Fitting a nanobody to a bacterial monooxygenase

How does a binder grip a surface where greasy side chains sit among arginines, glutamates and glutamines? It has to cover the nonpolar patches without stripping water from polar groups and leaving them unpartnered. That is the problem posed by this site on the antibiotic biosynthesis monooxygenase of a Dehalococcoidia bacterium.

Target sequence: MIVLIANLKVTEGKGNDVIEAFKEVVPKIRQDPGTVAYNILQAADDPDKITVYEKYENLEALQYHGQTEHFREFGRSTRDLFAGRAEITRYEEVV

Starting nanobody: EVQLQESGGGLVQAGGSLRLSCAASGRTFLISPMGWFRQAPGKEREFVAEILLVGGKTYYADSVKGRFTISRDNAKNTVYLQMNSLKPEDTAVYYCAAGSGGYYEYDYWGQGTQVTVSS

Computed backbone of the complex, before any changes:
């Protein structure tokens, strides 16, 4: 299992726009082979603070996710909603 | 952080061939897909070729179709660009690029390798 936590660099004031864009793509992402979980978290006290919890069976599933047309289209359509590269950490699921 | 390192550039006569390599290192779990771009003096950087790391589907700019082939090795951390039937207009700095998923299409870039095609 590969677990990722991605902390997004959302452009100030665009957090709800990011959430709306994710609502359209997440159902497709969850159907990708080997995607176990894909959850979008918005901080209760800061709408621009958005974190993505991602879980994949293996590295091939993670790579597949990154190359799908629906995820690349998401990237193109949301380019202006982000102020920089997401901060992504890989975790080992220990329990 | 991902590092991309190109190699294989050089000087070649028109009609000749070169093979470029790009090795990815560091946090390589972050990348998919990989591709090649080029920039000639006084021109904008332009797309050359792309390969999807799962399934291996390839895409090419019209100007290189039939002459260039992108491929990867079994490690999935290295891609190649085989350039055949080279023309003077292929002269450029060639950059390896990798995407980190849908947040940015290509956000990791190599430093580039010079390809010069003499007539």
């Amino acid at each position: 299992m590969i677990v990722l936590i991605a902390n997004l660099k959302v452009t100030e004031g665009k957090g709800n726009d990011v959430i709306e864009a994710f609502k359209e793509v997440v159902p497709k992402i969850r159907q990708d082979p080997g995607t176990v979980a894909y959850n979008i978290l918005q901080a209760a006290d800061d709408p621009d603070k958005i974190t993505v919890y991602e879980k994949y069976e293996n590295l091939e599933a993670l790579q597949y996710h990154g190359q799908t047309e629906h995820f690349r289209e998401f990237g193109r359509s949301t380019r202006d909603l982000f102020a920089g590269r997401a901060e992504i950490t890989r975790y080992e699921e220990v329990v | 952080e991902v590092q991309l390192q190109e190699s294989g550039g050089g000087l070649v006569q028109a009609g000749g061939s070169l093979r470029l390599s790009c090795a990815a290192s560091g946090r390589t779990f972050l990348i998919s897909p990989m591709g090649w771009f080029r920039q000639a003096p006084g021109k904008e950087r332009e797309f050359v070729a792309e390969i999807l790391l799962v399934g291996g589907k390839t895409y090419y700019a019209d100007s290189v179709k039939g002459r260039f082939t992108i491929s990867r090795d079994n490690a999935k951390n290295t891609v190649y660009l085989q350039m055949n039937s080279l023309k003077p207009e292929d002269t450029a700095v060639y950059y390896c690029a990798a995407g980190s998923g849908g947040y940015y299409e290509y956000d990791y870039w190599g430093q580039g390798t010079q390809v010069t095609v003499s007539s």

All structures and outcomes here come from comparing computed models, not from measurement. Residues are numbered sequentially along each chain, not by an antibody scheme. Each trial edits the parent sequence, meaning the best design so far.

Claim: G101A/Y103W/E105D, in CDR3, makes a better binder than the starting sequence. Agree or disagree?

Prediction: Agree, it is expected to bind better, and the edits are kept. Trp103 rests on target Phe82, whereas tyrosine reached target Leu8, Tyr38, Phe71, Phe74 and Ala86. Asp105 retains the salt bridges to target Arg72 and Arg76, and Ala101 only grazes the surface. No single edit can take the credit.

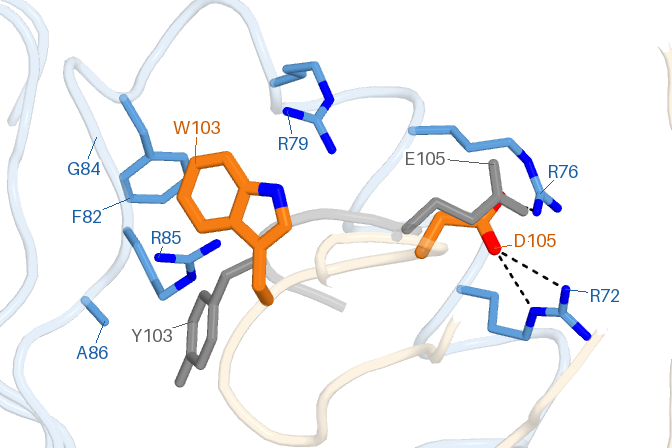
Y103W/E105D near target Arg72, Arg76 and Phe82, with old side chains gray, new ones orange and target residues blue. In every panel, a dashed line is a polar contact in that particular model; the text counts only contacts that most of the models share.

Does L30F/D105W compromise recognition of the target?

Prediction: Yes, modelled recognition is severely compromised. In the parent sequence, Leu30 lies against target Ile88 and Asp105 pairs with target arginines. Added bulk or lost charge could be responsible, but the variant cannot be placed reliably.

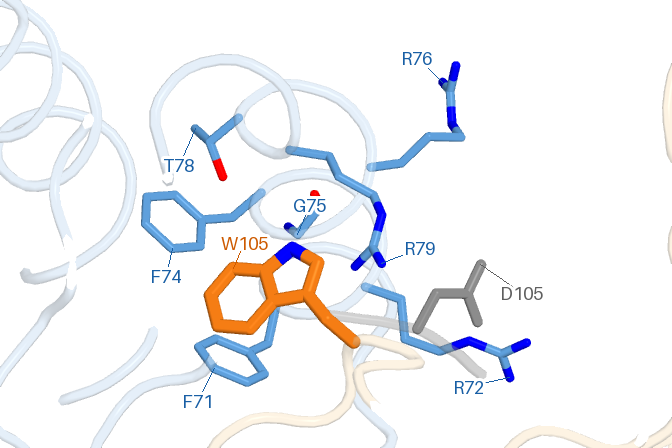
D105W beside target Arg72, Arg76 and Arg79.

I'm curious: does F29Q/D105W leave the target bound more firmly than the parent sequence does?

Prediction: No, far less firmly in the model. The edits remove the ring lying on target Arg90 and, again, the acid facing target Arg72 and Arg76. Where the replacements settle is uncertain.

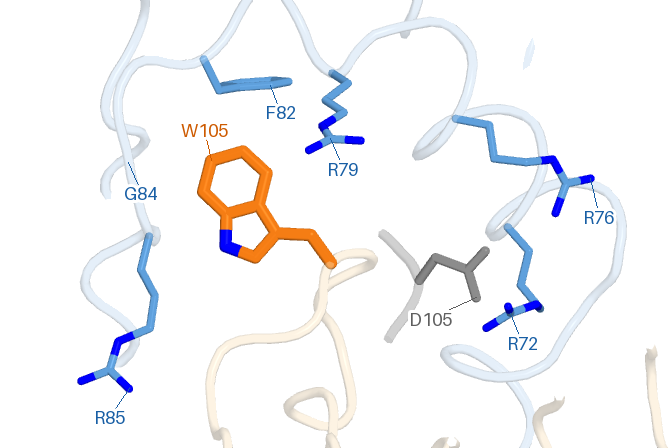
D105W with target Arg72, Arg76 and Arg85.

Can you tell me whether F29K/D107N affects binding?

Prediction: It seems to: computed binding weakens greatly. Lysine brings positive charge to a position beside target Arg90, while asparagine cannot keep the salt bridge to target Arg85. Poorer charge matching is plausible, though no dependable pose confirms it.

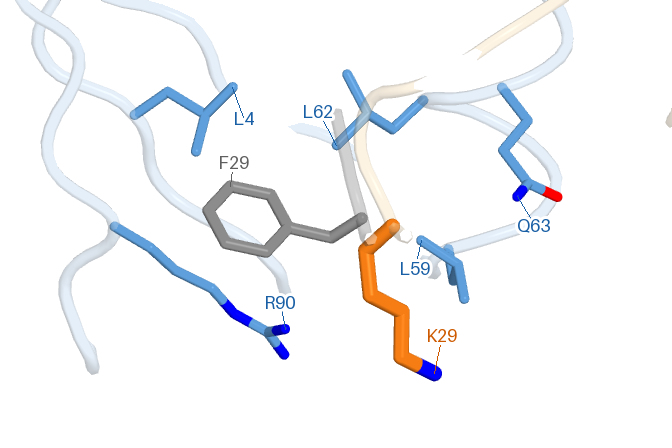
F29K near target Leu4, Leu62 and Arg90, with the variant laid onto the earlier pose.

What is your best estimate: does F29L/L30V strengthen, weaken or preserve binding?

Prediction: Weakens it sharply, by this estimate. Both CDR1 residues stay nonpolar but shrink, so covering target Arg90 and Ile88 may require a particular size or shape. The new contacts are unresolved.

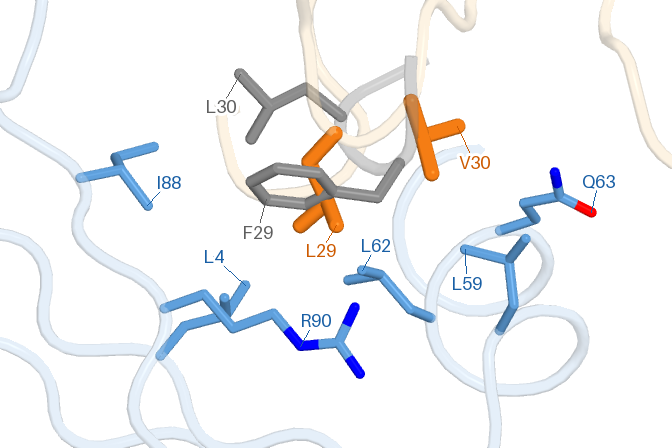
F29L/L30V with target Leu4, Ile88 and Arg90.

Claim: E50N/L52I/D105E improves on the parent sequence. Agree or disagree?

Prediction: Disagree; it is predicted to bind far worse, with no trustworthy pose. Binder Glu50 pairs with target Arg72 before the edit, and binder Leu52 leans on target Gln67. Since the starting design accommodates Glu105, suspicion falls more on the CDR2 edits.

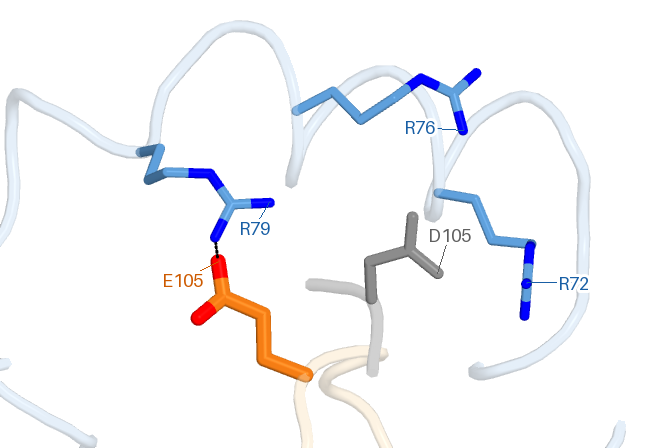
D105E beside target Arg72, Arg76 and Arg79.

Does R27S/I31P compromise recognition?

Prediction: Yes, predicted recognition suffers badly. In the parent sequence, Arg27 hydrogen-bonds to the backbone of target Ile88, and the Ile31 backbone to target Gln63. Serine is short and proline lacks an amide hydrogen, so both bonds may be at risk, although the variant's placement is unclear.

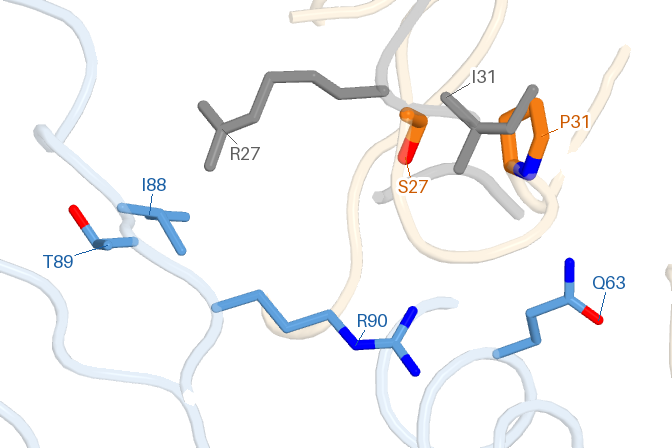
R27S/I31P near target Gln63 and Ile88, with the variant laid onto the earlier pose.

I would welcome your insight: does P33F leave the target more firmly bound?

Prediction: Yes, far more firmly as modelled, and the edit is carried forward. Phenylalanine meets target Gln67 and Arg72 just as proline does, but its broad ring probably covers them better. Binder Ser32 trades a hydrogen bond to target Gln67 for one to the Gln63 backbone, and settles against target Gly66 and Gln67. The gain comes despite binder Asp105 letting go of target Arg76.

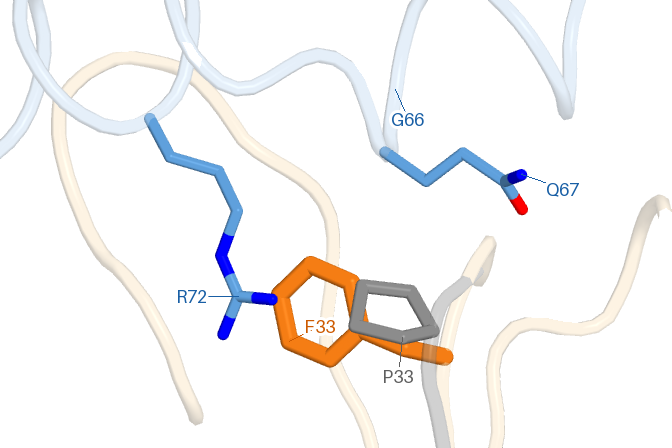
P33F with target Gly66, Gln67 and Arg72.

Tell me, does L53I/G102R affect binding?

Prediction: It seems to: computed binding improves, and both edits join the parent sequence. Ile53 keeps the backbone hydrogen bond to target Gln67. Where glycine has no side chain, Arg102 forms a salt bridge with target Glu54 and lies against target Phe71. That looks like the source of the gain, but it is not tested alone.

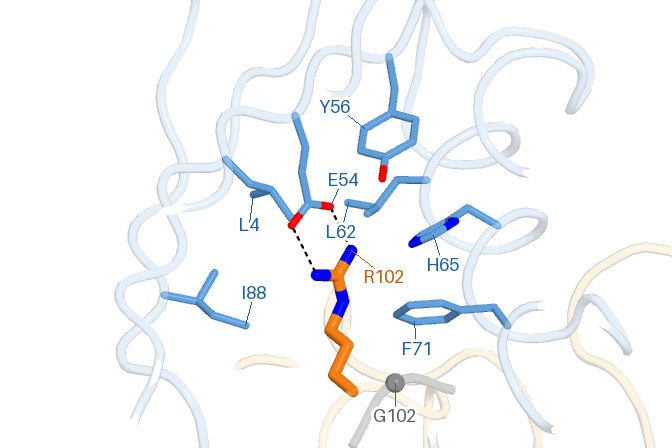
G102R among target Glu54, Tyr56 and Phe71.

Would you estimate that S32L/F33M/Y104V strengthens, weakens or preserves binding?

Prediction: Weakens it greatly, by this estimate. Leu32 loses the hydrogen bond to target Gln63, Met33 scarcely reaches target Arg72, and Val104 gives up tyrosine's hydrogen bonds to target Arg79 and the Arg76 backbone. Any of these losses could matter.

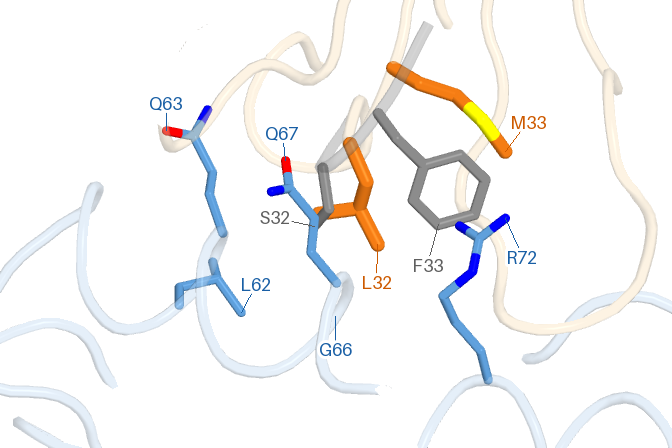
S32L/F33M beside target Gln63, Gln67 and Arg72.

Claim: W103F gives a better binder than the parent sequence. Agree or disagree?

Prediction: Disagree; expected binding is about equal, so tryptophan stays. Phenylalanine loses target Ala83 but still covers Phe82, Gly84 and Arg85 in the same loop, suggesting that the smaller ring suffices.

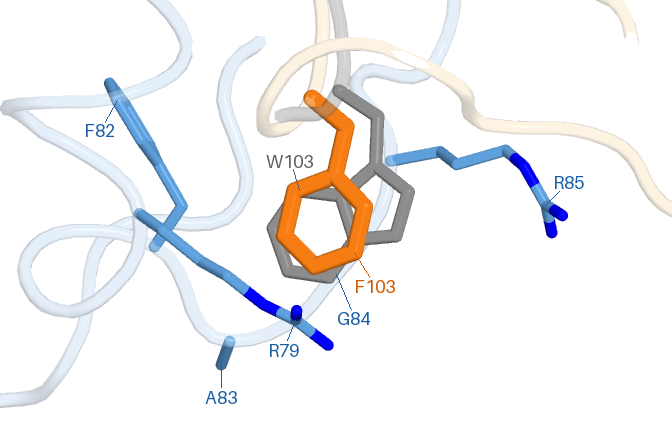
W103F with target Phe82, Ala83, Gly84 and Arg85.

Does F33Q compromise recognition?

Prediction: Yes, modelled recognition is compromised. Glutamine stays against target Arg72 but loses target Gln67, supporting the idea that a broad ring usefully spans both.

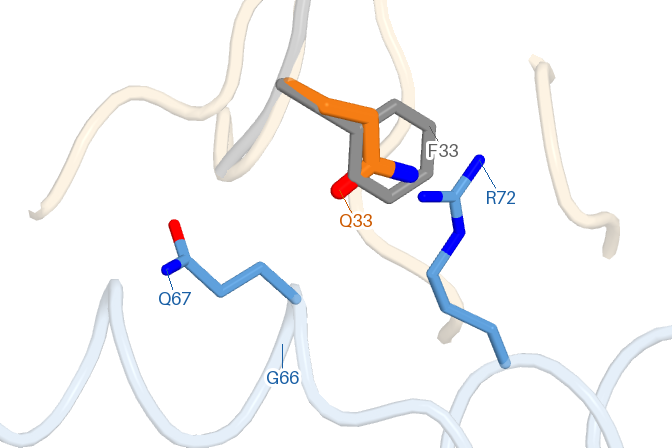
F33Q near target Gly66, Gln67 and Arg72.

I wonder, does F33M/A101I hold the target more firmly than the parent sequence?

Prediction: No, less firmly in the model. Met33 keeps the ring's partners, but Ile101 contacts target Ile88 instead of Phe71 and Arg72. Binder Arg102 leaves target Glu54 and approaches the like charge of target Arg85, which may contribute to the decline.

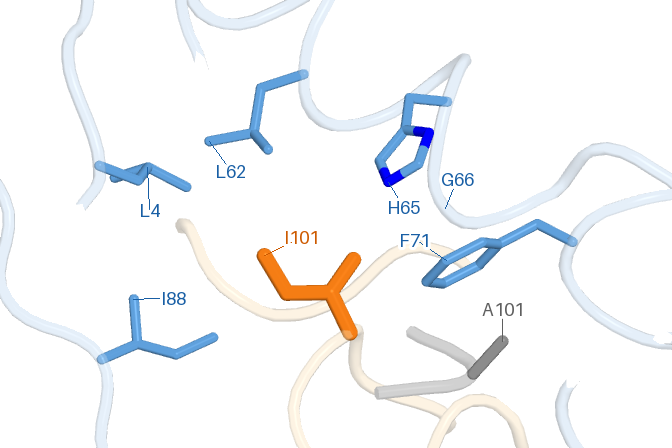
A101I near target Phe71 and Ile88, with the old binder laid onto the new pose.

Can you tell me whether A101L/Y108E affects binding?

Prediction: It doesn't appear to; computed binding is similar, and the parent sequence stands. Leu101 touches target Leu62 and Phe71, while binder Arg102 again abandons target Glu54. Glu108 replaces tyrosine's packing against target Arg85 with a salt bridge, perhaps offsetting that loss.

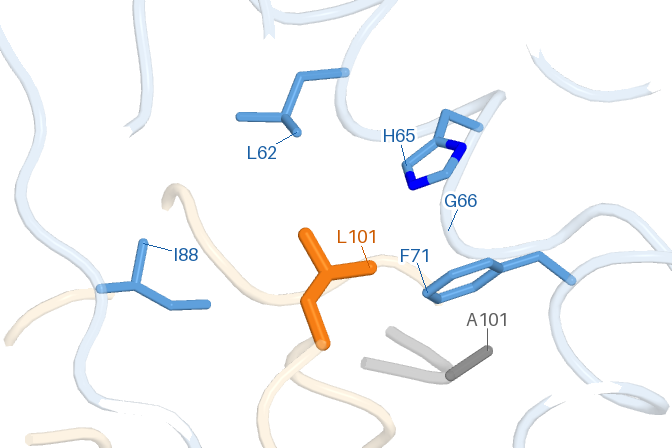
A101L near target Leu62 and Phe71, with the old binder laid onto the new pose.

Your best estimate, please: does S32A strengthen, weaken or preserve binding?

Prediction: Preserves it, by this estimate, and serine stays. Alanine loses the hydrogen bond to the target backbone but still fits against target Gln63, Gly66 and Gln67. The hydroxyl seems dispensable.

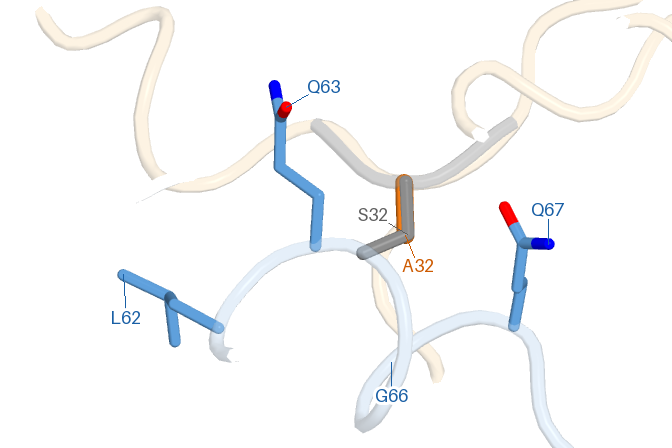
S32A beside target Gln63, Gly66 and Gln67.

Claim: F33L/D105R outperforms the parent sequence. Agree or disagree?

Prediction: Disagree; it is expected to bind far worse. Leu33 loses target Gln67 and only brushes Arg72. Arg105 forfeits the salt bridge to that same arginine and finds no stable partner, as one might expect between like charges.

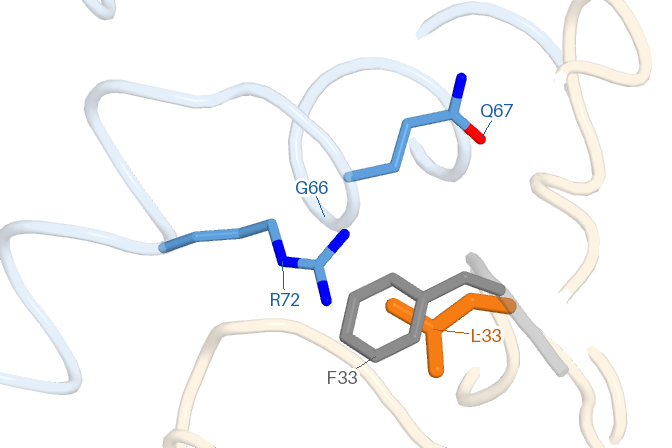
F33L with target Gly66, Gln67 and Arg72.

Does F29Q/A101F/R102Y compromise recognition?

Prediction: Yes, predicted recognition falls steeply. Gln29 touches target Leu59 in place of Leu4, Leu62 and Arg90. Binder Phe101 moves onto target Leu4, Leu62 and Ile88, while Tyr102 also meets that isoleucine and lacks the salt bridge to target Glu54. Binder Leu30 loses its hold there, so the new rings may be displacing CDR1.

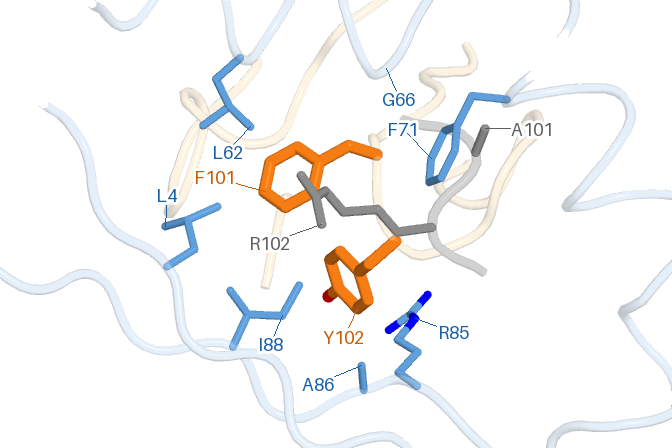
R102Y/A101F among target Leu4, Leu62, Phe71 and Ile88.

The best design overall carries P33F/L53I/G101A/G102R/Y103W/E105D and is predicted to bind far better than the start, with a confidently modelled interface.

Its sequence: EVQLQESGGGLVQAGGSLRLSCAASGRTFLISFMGWFRQAPGKEREFVAEILIVGGKTYYADSVKGRFTISRDNAKNTVYLQMNSLKPEDTAVYYCAAGSARWYDYDYWGQGTQVTVSS

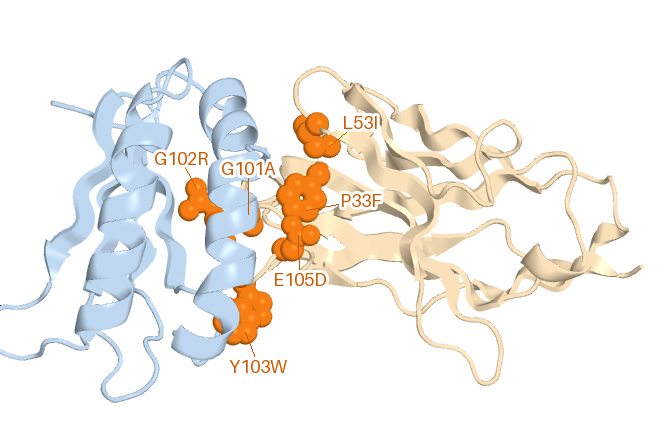
The whole final complex, with the target pale blue, the binder pale orange and side chains that differ from the start as orange spheres.

So what does this target want? The predictions most clearly favor phenylalanine at binder position 33, spanning target Gln67 and Arg72. They accept either tryptophan or phenylalanine at 103, and serine or alanine at 32. With less certainty, because the edits come in groups, they favor binder Phe29 and Leu30 over the patch around target Leu4 and Ile88, binder Arg102 reaching target Glu54, and acids at 50 and 105 facing target Arg72. The hydrogen bonds of binder Arg27, Ile31 and Tyr104 also look worth keeping.

The same predictions discourage shrinking the nonpolar CDR1 side chains or making them polar, and putting bulk or positive charge at 105. Enlarging binder Ala101 deserves caution too, since every variant that does so loses the neighbouring salt bridge to target Glu54.